Designing a nanobody against a Pseudomonas tetratricopeptide repeat protein

The target is a tetratricopeptide repeat protein from Pseudomonas, or possibly one domain of it. The binding site spans several helices and their connecting loops, and mixes hydrophobic side chains with charged ones, many of them acidic.

Target sequence: MTTKLKIARNHLEHGRLSSALKILKPLSEAGNAEAMFLHSTFSIAKTENDEEFDSRRLTLLKKSADLGFPEAIYELAVCYDTGDLVDQDQEHAAKLFEKACIGGFPHAEFMHGLNLYYGYHGITRDENAGLKLIRRAQEAGVPEAHEFLEKIS

The binder is a 123-residue nanobody, with variable loops called CDRs on a conserved framework. Residues are numbered sequentially along each chain, without an antibody numbering scheme.

Starting nanobody: QVQLQESGGGLVQAGDSLRLSCAASGRPISRYAMGWFRQAPGKEREFVAASNGDTNYADSVKGRFTISRNNAKNTVYLQMNSLKPEDTAVYYCVAAHRTIFGYVSSEEAYAYWGQGTQVTVSS

The two are predicted to dock like this:
Amino acid sequence: MTTKLKIARNHLEHGRLSSALKILKPLSEAGNAEAMFLHSTFSIAKTENDEEFDSRRLTLLKKSADLGFPEAIYELAVCYDTGDLVDQDQEHAAKLFEKACIGGFPHAEFMHGLNLYYGYHGITRDENAGLKLIRRAQEAGVPEAHEFLEKIS
Amino acid sequence: QVQLQESGGGLVQAGDSLRLSCAASGRPISRYAMGWFRQAPGKEREFVAASNGDTNYADSVKGRFTISRNNAKNTVYLQMNSLKPEDTAVYYCVAAHRTIFGYVSSEEAYAYWGQGTQVTVSS
């Protein structure tokens, strides 16, 4: 299971979409949350129109997020934050960023950290708690966290 | 659906520069990974450059070609410097749904293709 998912990710990194799909489709259909998430990230030309892809992507993100996969929760948060695939709702996005942060996803640590630092989107401002999360995101390799910390130093 | 139209191709001499433009309509280019492929006579289509957050280039053009975009004008550009006869090809503007993996060099990712613009580089 984990080895197959690593292989699928490597295919996606190198643009071998059909090879990735051969691995991901049966795992996604069997209820694997990471496979659902990974399948949500791409479309193969001539197999779907934009509306079909948007619908499938949202469905898979919601299912993967409902199973607690933090990267899917994060991506769904980005959809609400920007109004992509769903109507924009930045307060709902902030709650999802927090949930993905608790699940340990580093980009969500950065986003929730920013919301705490500034008090955005219904999050009560706590500058010290925000900085702590942003430093954790930097240590985990999030480039935007590094850039933020450089700016405020 | 997005529609793509290239312009700026032509006949130039080795060492010259040329800038290709790709005007997009129907949907904002911010929703897509945008790129360029080319096909030389008698050869397979090959990846040239892509923009999807970051930029990526084929080894054969790295350092000479620059992809850029202007979202406000819904336009993508390929600046081609130090052109060589082996750069002679039909150049296609392409669009794929965005991916979190930074770029997509695979032809199978690109659902939308322009008609192509001919670039001919003479010695």

The nanobody initially meets the target through its N-terminus, CDR1 and CDR3. Each round mutates the best design so far, the parent sequence, and is compared with it. All structures and changes in binding here come from computation, and none has been measured.

Round 1. I100V, in CDR3, ranks about the same as the parent sequence. The isoleucine packs against target F37 and T41, while valine, one carbon shorter, only grazes T41. Binder Q1 also loses its hydrogen bond to target E51, and binder F101 its contact with target L12. These contacts appear to count for little, and the parent sequence stays.

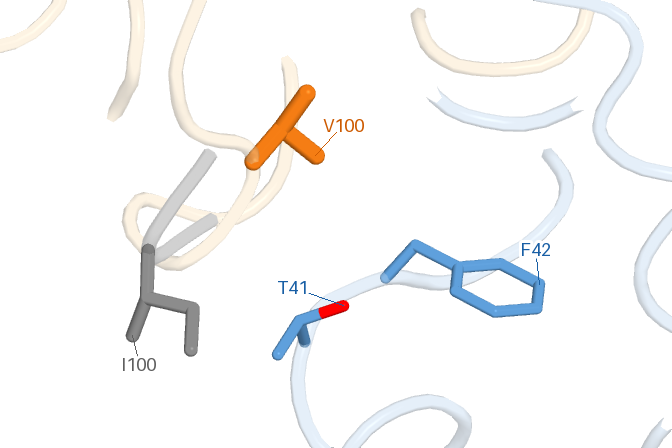
I100V near target T41 and F42, with the old binder laid onto the new pose, the old side chain in gray, the new one in orange and target residues in blue. The close-ups each come from a single predicted structure, whose polar contacts are dashed; the text follows the consensus of the predictions, so the two can differ.

Round 2. R27S and R31Y in CDR1, together with A109P in CDR3, make predicted affinity far lower. In the parent sequence, R27 forms a salt bridge with target D50, R31 forms salt bridges with target D54 and D84, and A109 hardly meets the target. The variant has no reliable pose. Removing positive charge opposite an acidic patch is a plausible cause, but proline could also distort CDR3, and the effects cannot be separated.

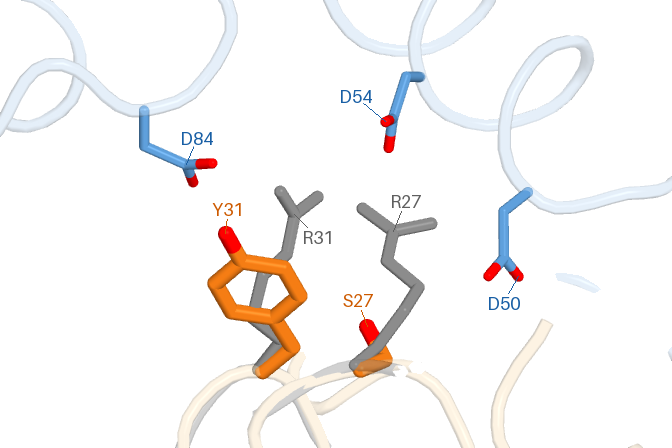
R27S and R31Y beside target D50, D54 and D84, with the variant laid onto the earlier design's pose.

Round 3. With E108L in CDR3, the nanobody is predicted to bind worse. The glutamate hydrogen-bonds to the backbone of target L17 and S18 and to the S18 side chain, while its own backbone pairs with target A45. A carboxylate suits such a cluster of hydrogen-bond donors. Leucine's side chain cannot accept these bonds, which may be why the variant finds no dependable placement.

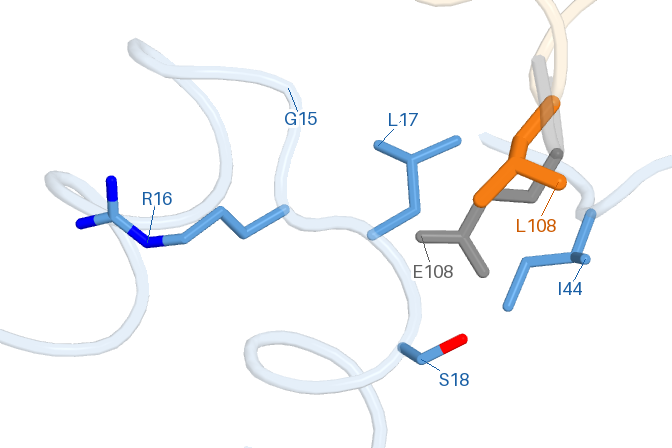
E108L with target G15, R16, L17, S18 and I44.

Round 4. S106Q, also in CDR3, ranks far worse. The serine sits against target G15 and hydrogen-bonds to its backbone. Glutamine is polar too, but much longer, and probably cannot make that bond from such close range. The modelled complex is too uncertain to confirm this.

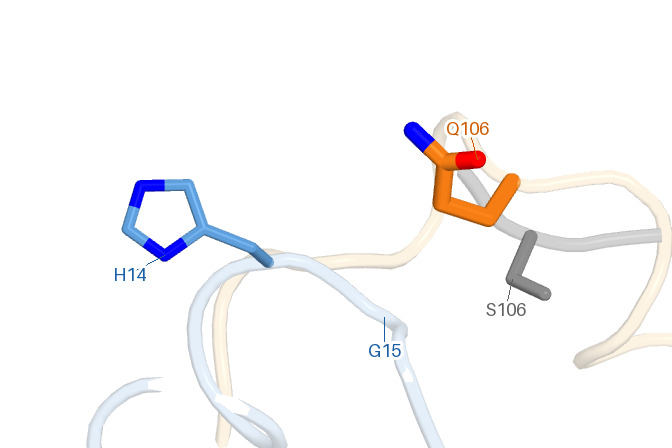
S106Q next to target H14 and G15.

Round 5. Predicted affinity is lower with E108V in CDR3. Like leucine, valine has nothing to replace the glutamate's hydrogen bonds to target L17 and S18, and again no trustworthy pose emerges. The similar outcome for hydrophobic residues of different size suggests that the missing carboxylate is the problem.

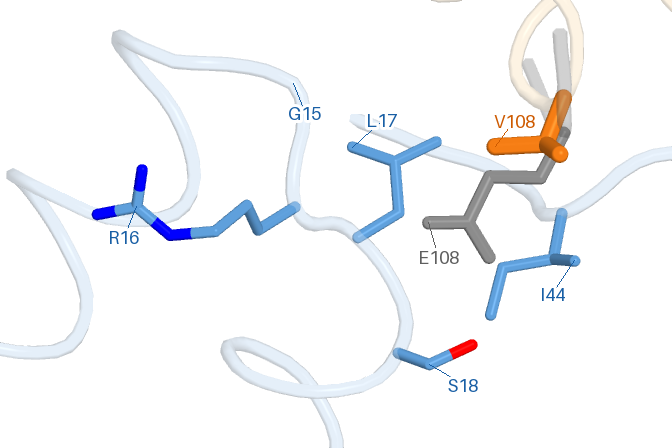
E108V with target G15, R16, L17, S18 and I44.

Round 6. The CDR1 mutation R27L ranks worse. Arginine both packs against target D50 and pairs with its charge, whereas leucine could offer only packing. The variant's position on the target is uncertain, but the result fits a role for the salt bridge and suggests that losing R27 contributed in round 2.

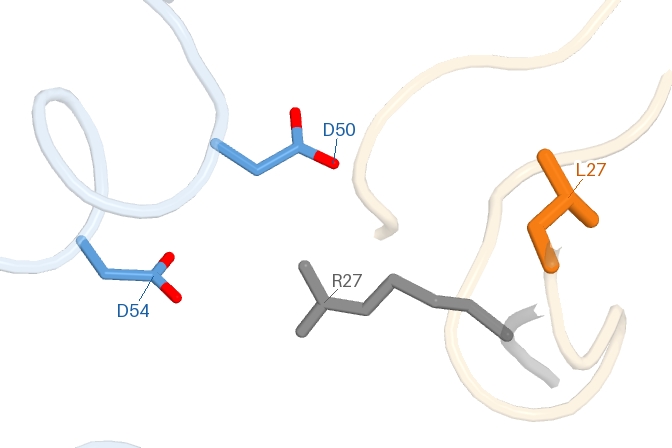
R27L near target D50 and D54.

Round 7. Y112H, at the end of CDR3, is predicted to bind better. Both tyrosine and histidine pack against target D50 and hydrogen-bond to it, so the direct contacts do not explain the gain. Elsewhere, binder Q1 gains packing on target N49 and a bond to the D50 backbone, and the backbone of binder V2 bonds to D50, while binder A111 leaves target A45. The smaller ring may let the N-terminus settle closer. Y112H joins the parent sequence.

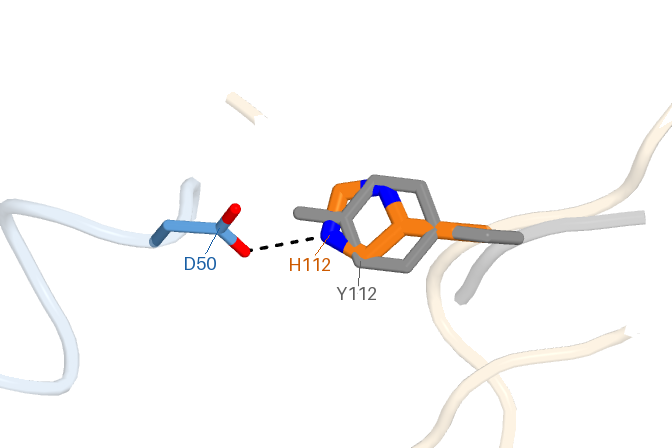
Y112H beside target D50.

Round 8. H97R, in CDR3, leaves the ranking essentially unchanged. The histidine packs against target S43, D50 and F53 and hydrogen-bonds to D50. Arginine gives up that bond and the S43 contact, but reaches target D54 and D84 to form salt bridges. Binder T99 and F101 gain contacts with target T41, while binder Q1 loses contacts with target N49 and D50. Gains and losses seem to cancel, and the parent sequence keeps H97.

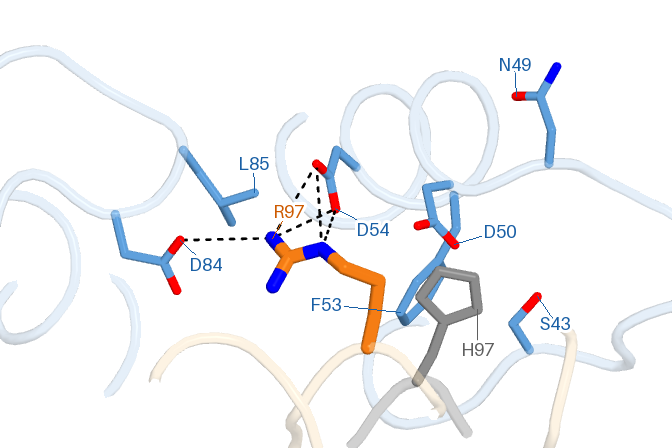
H97R among target S43, N49, D50, F53, D54, D84 and L85.

Round 9. Predicted affinity is about the same with F101I in CDR3. Phenylalanine lies against target L12, E13 and L38, and isoleucine retains only L12. Binder Y103 also stops packing on target G15. As in round 1, trimming hydrophobic contact in this stretch of the loop seems to cost little. The mutation is not kept.

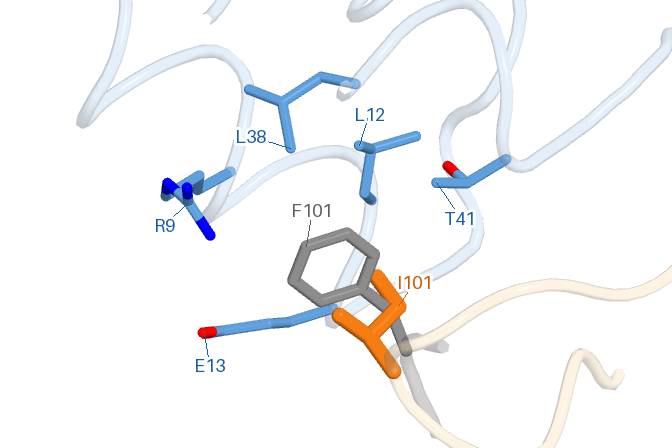
F101I with target R9, L12, E13, L38 and T41.

Round 10. The CDR3 combination F101Y, E108R and A109G ranks far worse, and the complex cannot be modelled reliably. Tyrosine adds a hydroxyl to the ring that packs on target L12, E13 and L38, and glycine may loosen the loop where alanine only brushes target L17 and S43. Arginine reverses the charge of the residue that bonds to target L17 and S18. Rounds 3 and 5 make E108R the leading suspect, though it is not tested alone.

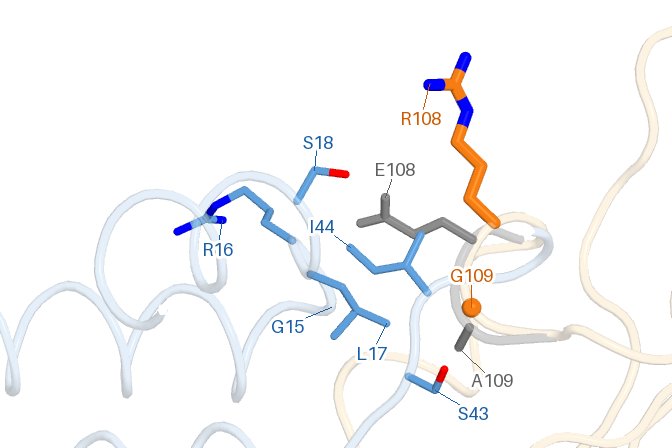
E108R and A109G near target G15, R16, L17, S18, S43 and I44, with the variant laid onto the earlier design's pose.

Round 11. R98L, in CDR3, ranks better. Arginine makes only glancing contact with target T41 and F42, and leucine is similarly light on those residues and L17. The clearer change is in its neighbors: binder H97 now pairs backbone to backbone with target S43, and binder T99 does so with target T41, although binder Y103 loses its packing on target G15. An uncharged side chain may suit this largely nonpolar spot and help the main chains line up. R98L is carried forward.

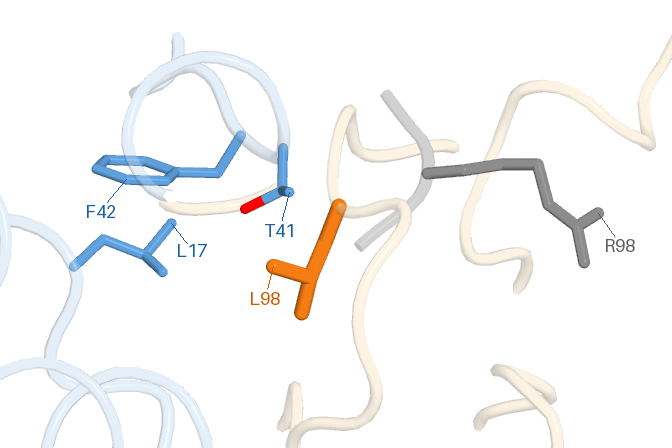
R98L near target L17, T41 and F42.

Round 12. H97R, now on the parent sequence containing L98, is predicted to bind far worse. Histidine here has its backbone bond to target S43, its hydrogen bond to D50, and packing on both and on F53. Arginine keeps only the F53 contact and forms none of the salt bridges seen in round 8. Binder V2 also loses its bond to target D50, and binder T99 its bond to target R57. With the loop seated differently, there seems to be more to lose and little to compensate, so a neutral mutation need not stay neutral once a neighbor changes.

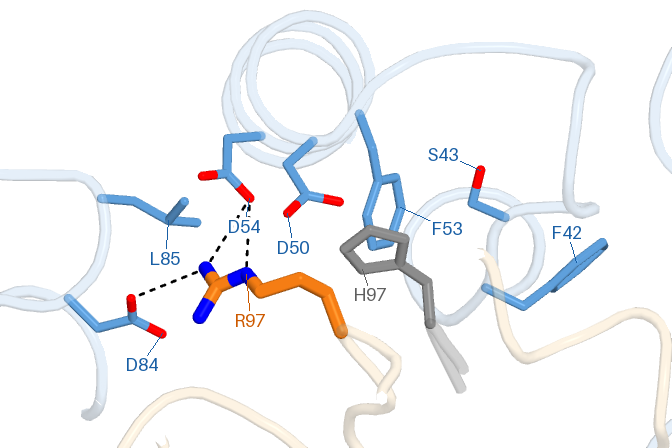
H97R among target F42, S43, D50, F53, D54, D84 and L85.

Round 13. Repeating E108L on the current parent sequence gives a far lower predicted affinity. In this model, the glutamate's only steady contact is its backbone bond to target A45, which leucine barely reaches. Binder Q1 also loses its packing on target N49. These changes look small for such a drop, but the outcome agrees with the earlier replacements of E108.

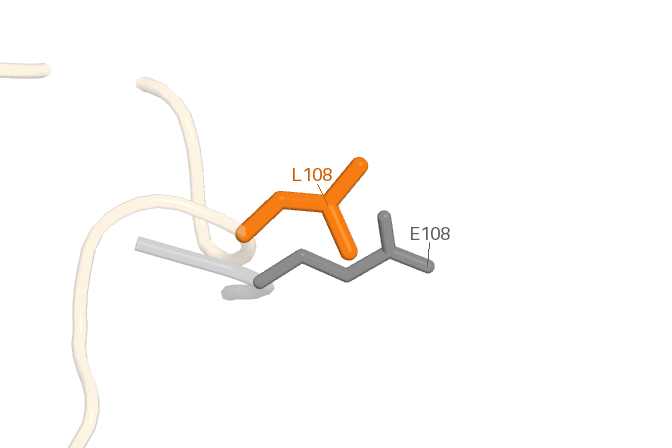
E108L, with no target residue close enough to be drawn.

Round 14. The nanobody ranks worse with Y32M in CDR1. Tyrosine packs against target D50 and hydrogen-bonds to it, whereas methionine lacks the hydroxyl and holds no lasting contact with the target. The salt bridge from binder R27 to D50 disappears too, as does the bond from binder Q1 to the D50 backbone. Y32 probably helps organize the group of residues around this aspartate.

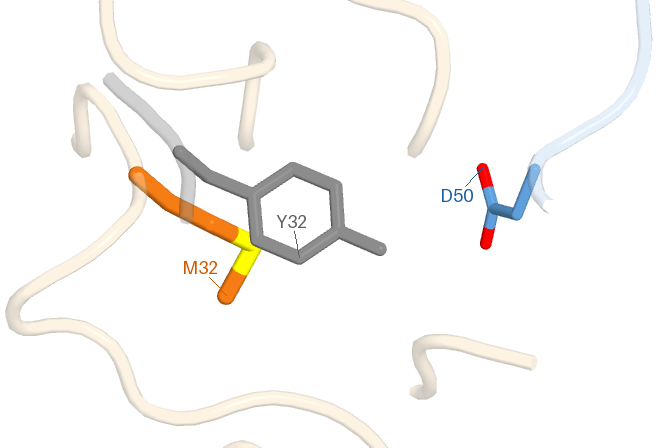
Y32M beside target D50.

Round 15. H97V, in CDR3, ranks far worse. Valine still packs against target D50 and F53, but loses histidine's hydrogen bond to D50 and its contacts with S43. Binder Q1 gives up contacts with target N49 and D50, while binder F101 gains one with target T41. Together with round 12, this suggests that packing alone is not enough at this position.

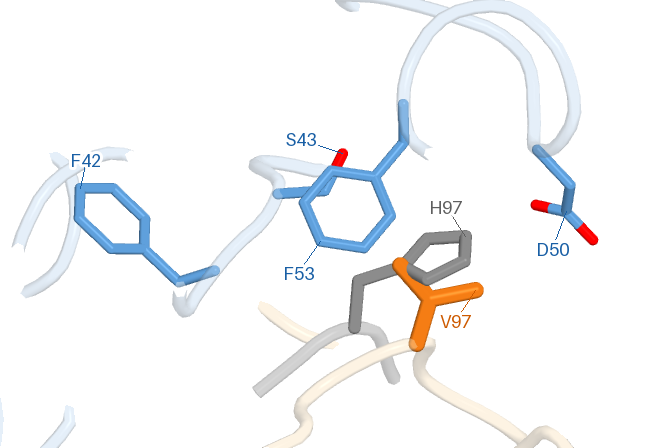
H97V with target F42, S43, D50 and F53.

Round 16. With I100S, F101H and Y103N together in CDR3, predicted affinity is higher. Serine gives up isoleucine's packing on target T41, which binder T99 takes up while losing target R57. Phenylalanine at 101 only skims target L12 and E13 in the parent sequence, whereas histidine packs on target F37 and hydrogen-bonds to E71. At 103, tyrosine's backbone bonds to target E13 and G15 give way to asparagine's bonds to the L12 and E13 backbone, and packing spreads from H14 to include E13 and G15. Better polar pairing may explain the gain, but no single mutation can be credited. All three are kept.

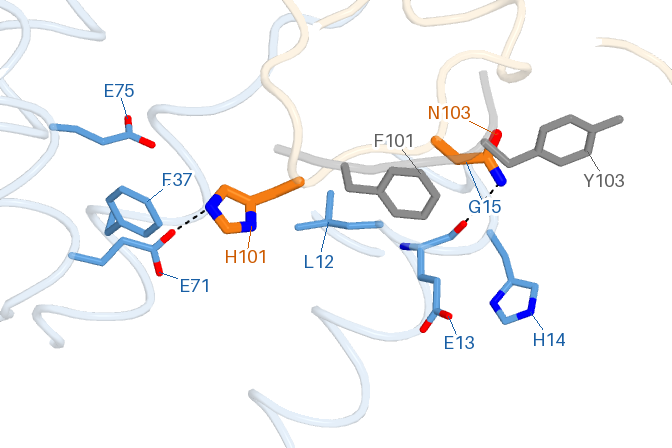
F101H and Y103N with target L12, E13, H14, G15, F37, E71 and E75.

The best design overall carries R98L, I100S, F101H, Y103N and Y112H. It ranks far better than the starting nanobody, and its interface is predicted with confidence.

Final nanobody: QVQLQESGGGLVQAGDSLRLSCAASGRPISRYAMGWFRQAPGKEREFVAASNGDTNYADSVKGRFTISRNNAKNTVYLQMNSLKPEDTAVYYCVAAHLTSHGNVSSEEAYAHWGQGTQVTVSS

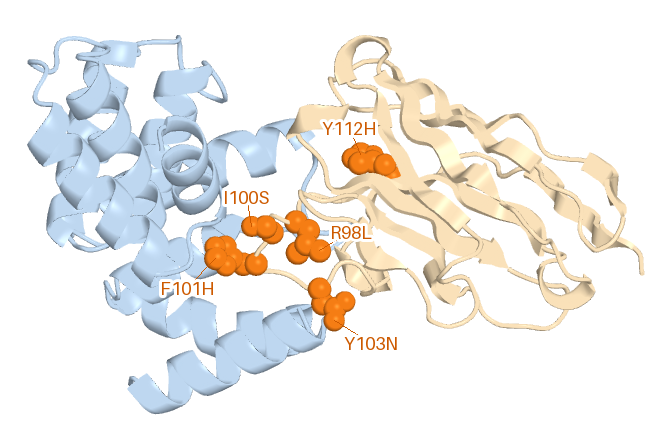
The final complex, with the target in pale blue, the binder in pale orange and side chains that differ from the start as orange spheres.

The predictions favor a binder that surrounds target D50 with polar partners: arginine at 27, tyrosine at 32, and histidines at 97 and 112, joined by the N-terminus. Binder R31 extends the charge pairing to target D54 and D84, though its contribution is never isolated. Along the target's loop around G15, they favor a small hydrogen-bonding serine at binder position 106 and glutamate at 108, facing target L17 and S18.

In between, the models prefer leucine to arginine at binder position 98, with the neighboring backbone paired to target T41 and S43. Large hydrophobic side chains at 100 and 101 appear dispensable, and the polar set of S100, H101 and N103 is favored as a group. The predictions argue against hydrophobic replacements at binder positions 27, 32, 97 and 108, a longer side chain at 106, and arginine at 97 once L98 is in place.